The target was FliS from a Syntrophomonadaceae bacterium, a flagellar secretion chaperone. Its site was a helical surface where leucines and aromatic side chains lay among polar and charged ones.

Target sequence: MNMSARVYDQYRRTAIETVSPGKLLIMLYDGAIKNINTAIAAINNKDFNGAHNDIIKTQDIIVELMSTLNMDYDISKNLYSLYDYMMNRLIEANLNKDTAILEEVGGFLRELRDTWDQVVKQQGNTTSRTSAASLSVKG

Starting minibinder, 67 residues: MSLRELYEKGMEYYENGEDGEEGMMAVLLEFVKVYLQKYAAGELDEEDYEAAAEFSEMAIEFLERNQ

The binder's second helix laid Met25, Leu28, Leu29, Val32 and Leu36 along a patch that included target Leu82, Tyr85, Phe108, Leu112 and Trp116. Its third helix met target Asp74, Lys77, Asn78 and Ser81. All structures here were predicted, and each binding outcome was computed from them, not measured.

In round 1, L29F was predicted to diminish binding sharply. Binder Leu29, in the second helix, had nestled among target Leu82, Phe108, Glu111 and Leu112. The variant could not be placed reliably on the target, perhaps because a rigid ring did not fit that space.

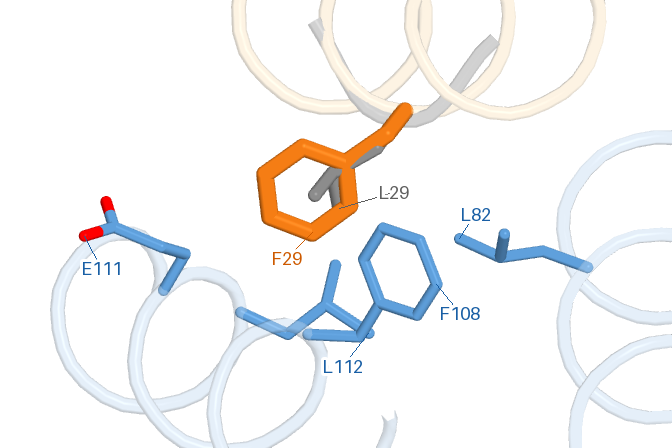
L29F beside target Leu82, Phe108, Glu111 and Leu112, with the old side chain gray, the new one orange and target residues blue. Here and below, any dashes link polar atoms that lie close in one sampled model; some don't hold up in repeat predictions, and the text doesn't count them.

Round 2 tried S56Q, a much poorer predicted binder than the start. On the binder's third helix, Ser56 had touched target Lys77 and shared a backbone hydrogen bond with Asn78. No dependable complex emerged with glutamine, whose length may have crowded this close approach.

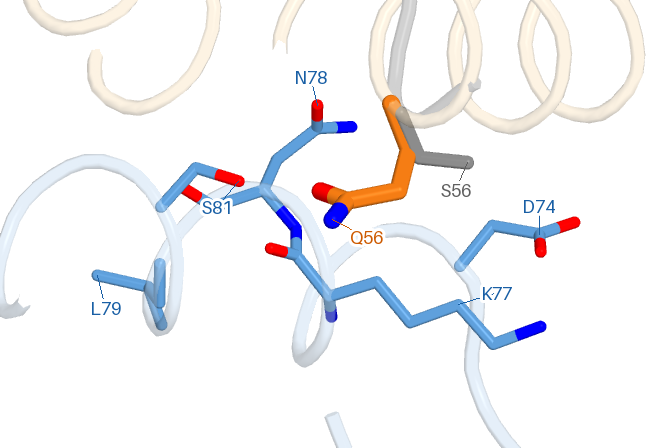
S56Q overlaid on the earlier pose, near target Asp74, Lys77 and Asn78.

A40N, in round 3, was far inferior by the score. Binder Ala40 had rested against target Val119 and Gln122, late in the second helix. The variant's placement was uncertain, so a poor fit for the larger, polar amide was only an inference.

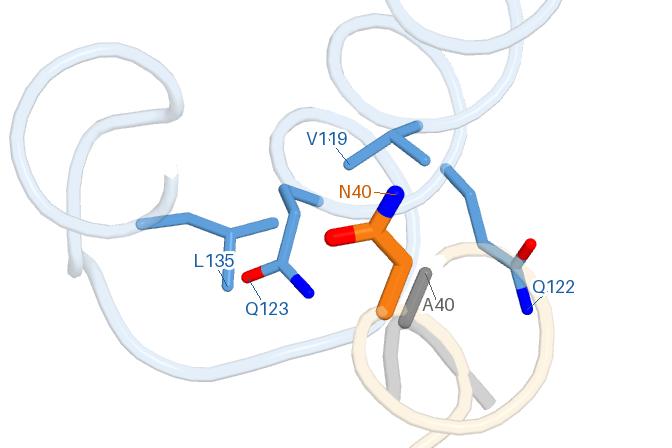
A40N overlaid on the earlier pose, near target Val119, Gln122 and Gln123.

The swap in round 4, A52Y, greatly diminished predicted binding. Ala52 of the binder's third helix had made a backbone hydrogen bond to target Asn78. Tyrosine gave no trustworthy arrangement, possibly because its bulk kept the backbone from coming so near.

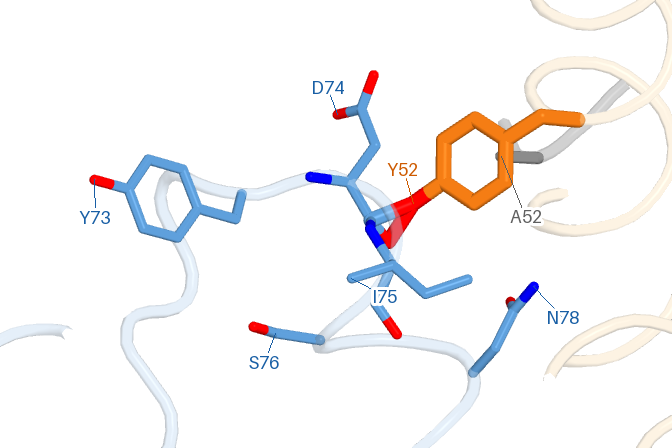
A52Y with target Tyr73, Asp74, Ile75 and Asn78.

Round 5 introduced Y35F+S56I and gave a far poorer predicted binder. Binder Tyr35 had leaned on target Ile75, and Ser56 on Lys77 and Asn78. Both swaps removed a hydroxyl, and the resulting contacts were unresolved. Branched isoleucine may have crowded position 56, but neither swap was tested alone.

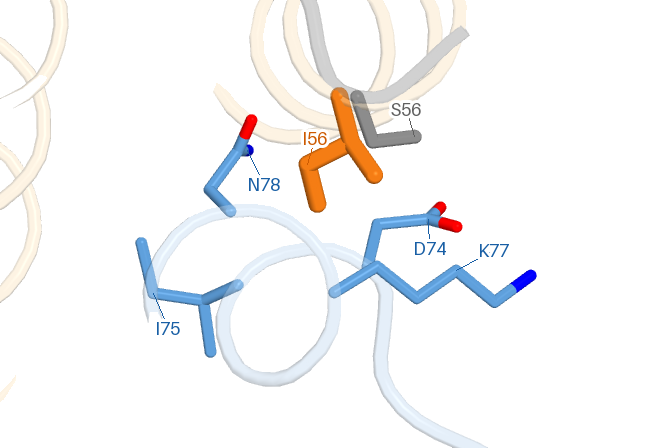
S56I overlaid on the earlier pose, near target Asp74, Lys77 and Asn78.

Y35F+L36K followed in round 6 and was likewise much inferior by the score. Binder Leu36 had lain against target Thr115, Trp116 and Leu135, and the variant found no convincing position. Burying a charge in such largely nonpolar surroundings was a plausible cost, although the change beside target Ile75 could also have contributed.

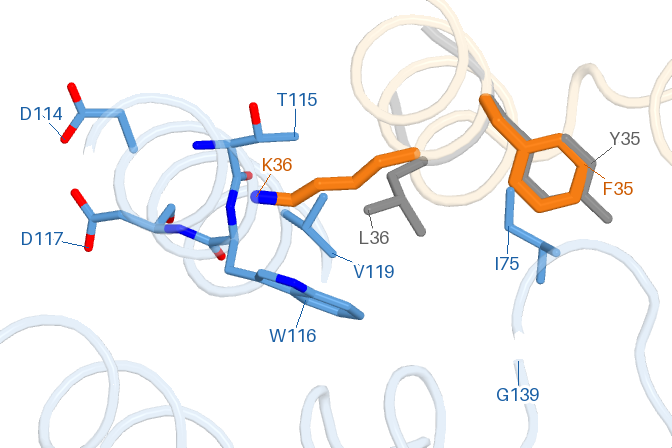
Y35F+L36K overlaid on the earlier pose, near target Ile75, Thr115 and Trp116.

With M25L in round 7, predicted binding fell steeply, and the starting design remained the current lead. Binder Met25 had spanned target Leu82, Tyr85 and Phe108. Leucine is also hydrophobic, but shorter and branched, and may have lacked the reach; its model was too uncertain to tell.

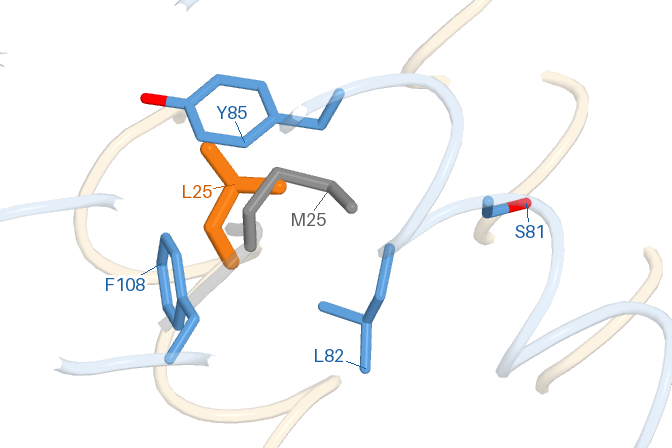
M25L with target Leu82, Tyr85 and Phe108.

Round 8 brought E21K, which was predicted to boost binding greatly and became the current lead. Binder residue 21, early in the second helix, lay against target Tyr85 both before and after, so the contacts did not explain the gain. Reversing the charge may have suited a site bearing acidic Asp84, Glu104 and Glu111.

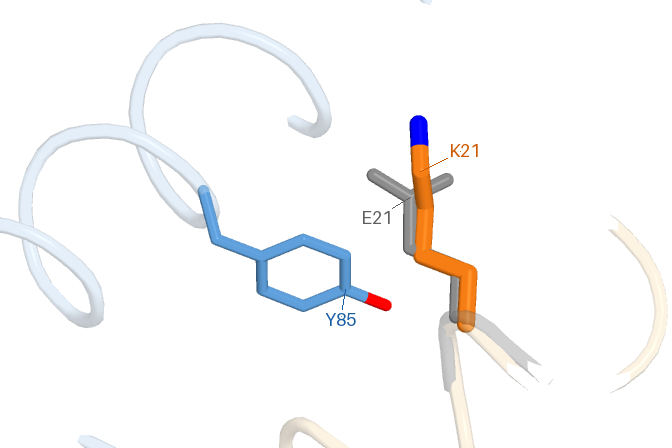
E21K beside target Tyr85.

In round 9, L36F+F55D left predicted binding about level with the current lead and was not kept. Binder Phe36 still touched target Trp116 but traded Thr115 for Ile75 and Leu79. On the third helix, Asp55 hydrogen-bonded to target Asn78, which Phe55 had only grazed. Elsewhere, binder Phe31 reached target Ile75 while binder Lys33 left Thr115, among other shifts, so gains and losses may have cancelled.

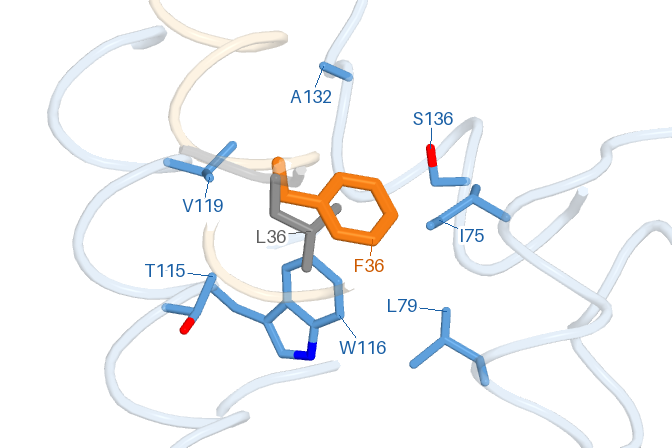
L36F with target Ile75, Leu79, Thr115 and Trp116.

K21Y made round 10's design a much poorer predicted binder than the current lead. Tyrosine met target Tyr85 as lysine had, but binder Met25 lost target Phe108 and binder Val32 lost Asn78. The ring may have nudged the helix aside, or the positive charge may itself have mattered.

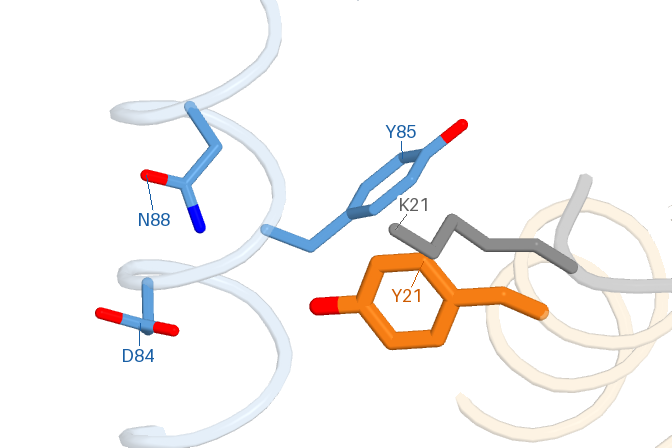
K21Y with target Asp84, Tyr85 and Asn88.

Round 11's swap, Y39K, was far inferior by the score. Binder Tyr39, late in the second helix, had covered target Leu135. With lysine the complex could not be modelled reliably, which suggested that a flexible, charged chain was a poor substitute for a broad ring there.

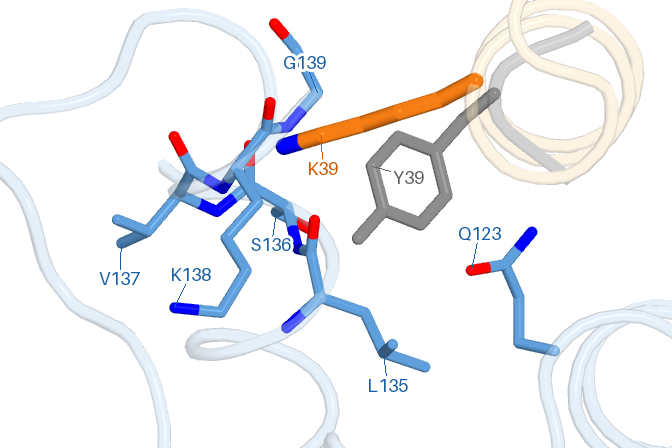
Y39K overlaid on the earlier pose, near target Gln123 and Leu135.

In round 12, L28F was predicted to diminish binding severely. Binder Leu28 had touched target Asn78 and Leu82, whereas phenylalanine met Ser81 instead. Binder Ala52 and Ser56 both lost their backbone hydrogen bonds to Asn78, and a new bond from Ser56 to target Asp74 apparently did not compensate.

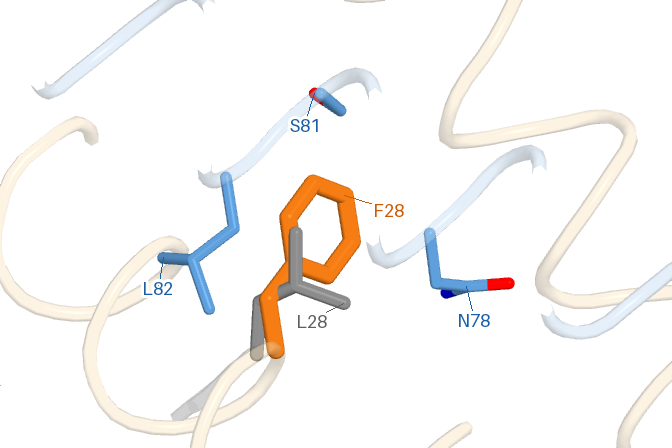
L28F with target Asn78, Ser81 and Leu82.

Round 13 repeated L29F, now with Lys21 in the binder, and again yielded a far poorer predicted binder. This time the ring could be placed, and it kept leucine's target partners, Leu82, Phe108, Glu111 and Leu112. However, binder Met25 lost Phe108, hinting that extra bulk came at a neighbor's expense.

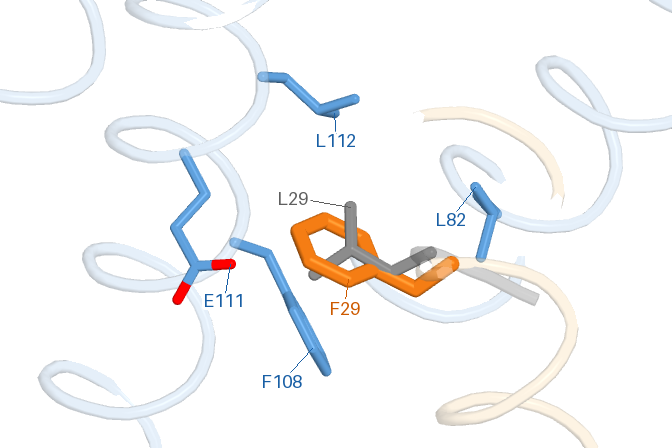
L29F with target Leu82, Phe108, Glu111 and Leu112.

L28M, in round 14, was much inferior to the current lead by the score. Methionine preserved the contacts with target Asn78 and Leu82, yet binder Ala52 lost its bond to Asn78, and binder Ser56 replaced Ala53 against target Asp74. Phenylalanine had caused these third-helix shifts too, suggesting that leucine's shape helped seat that helix.

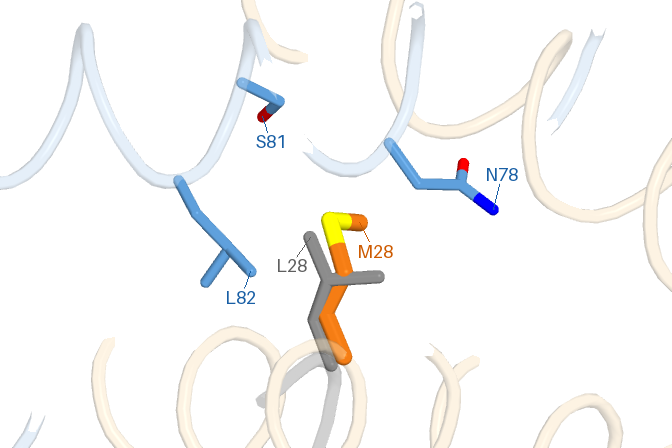
L28M with target Asn78, Ser81 and Leu82.

Predicted binding diminished heavily with K33L in round 15. Binder Lys33, in the second helix, had formed a salt bridge with target Glu111 and touched Thr115. Leucine touched both and Leu112 as well, but could not pair with the acid. The charge pair was probably worth more than the added nonpolar contact.

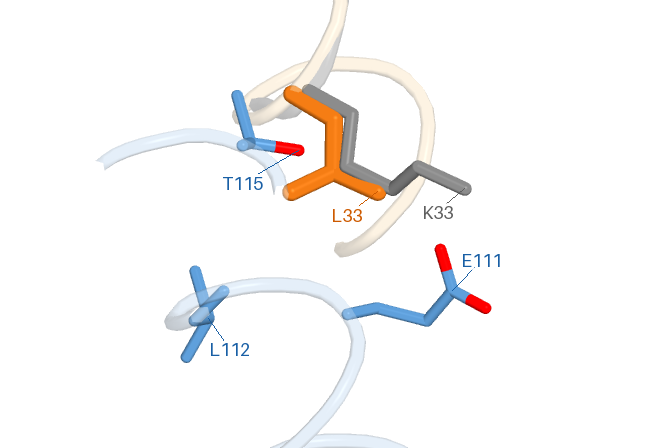
K33L with target Glu111, Leu112 and Thr115.

Round 16 tested V32I+Y39W, a better predicted binder that became the current lead. Binder Ile32 kept valine's contacts with target Asn78, Leu79 and Leu82 while adding a carbon. Binder Trp39 lay against target Val119 and Gln123, whereas tyrosine had met Leu135, and binder Leu28 gained target Ser81. Fuller packing may explain the gain, which could not be assigned to either swap alone.

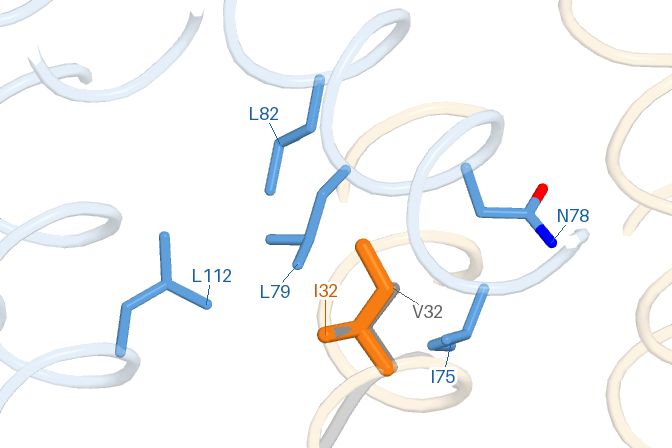
V32I with target Asn78, Leu79 and Leu82.

The best design overall carried E21K+V32I+Y39W and was a far better predicted binder than the start, with a confidently modelled interface.

Final sequence: MSLRELYEKGMEYYENGEDGKEGMMAVLLEFIKVYLQKWAAGELDEEDYEAAAEFSEMAIEFLERNQ

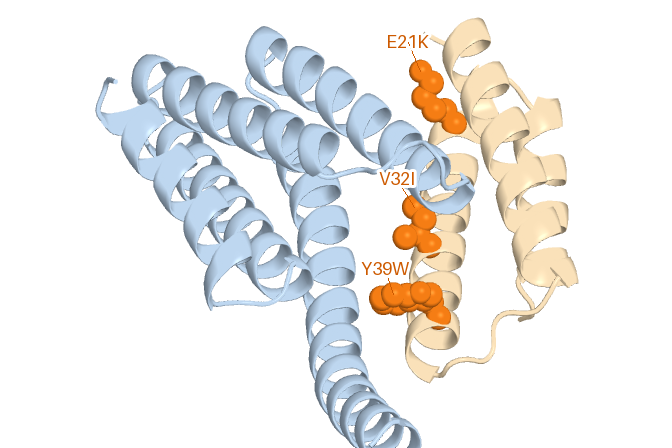
The final complex, with the target pale blue, the binder pale orange and the side chains changed by E21K+V32I+Y39W as orange spheres.

Against this target, the predictions favored a closely fitted hydrophobic stripe on the binder's second helix: Met25 reaching target Phe108, and Leu28 and Leu29 against target Leu82. Even conservative swaps at these positions were costly. Larger side chains were accommodated farther along, with Ile32 and Trp39 favored as a pair and Phe36 tolerated in place of leucine alongside F55D. Lysine was preferred at binder position 21, beside target Tyr85, and at 33, where it paired with target Glu111.

The predictions also favored keeping binder residues 40, 52 and 56 small, with the latter two holding their backbone hydrogen bonds to target Asn78. They argued against aromatic rings at binder positions 21, 28, 29 and 52, against lysine at 39 and probably 36, and against giving up the Lys33 salt bridge for more hydrophobic contact.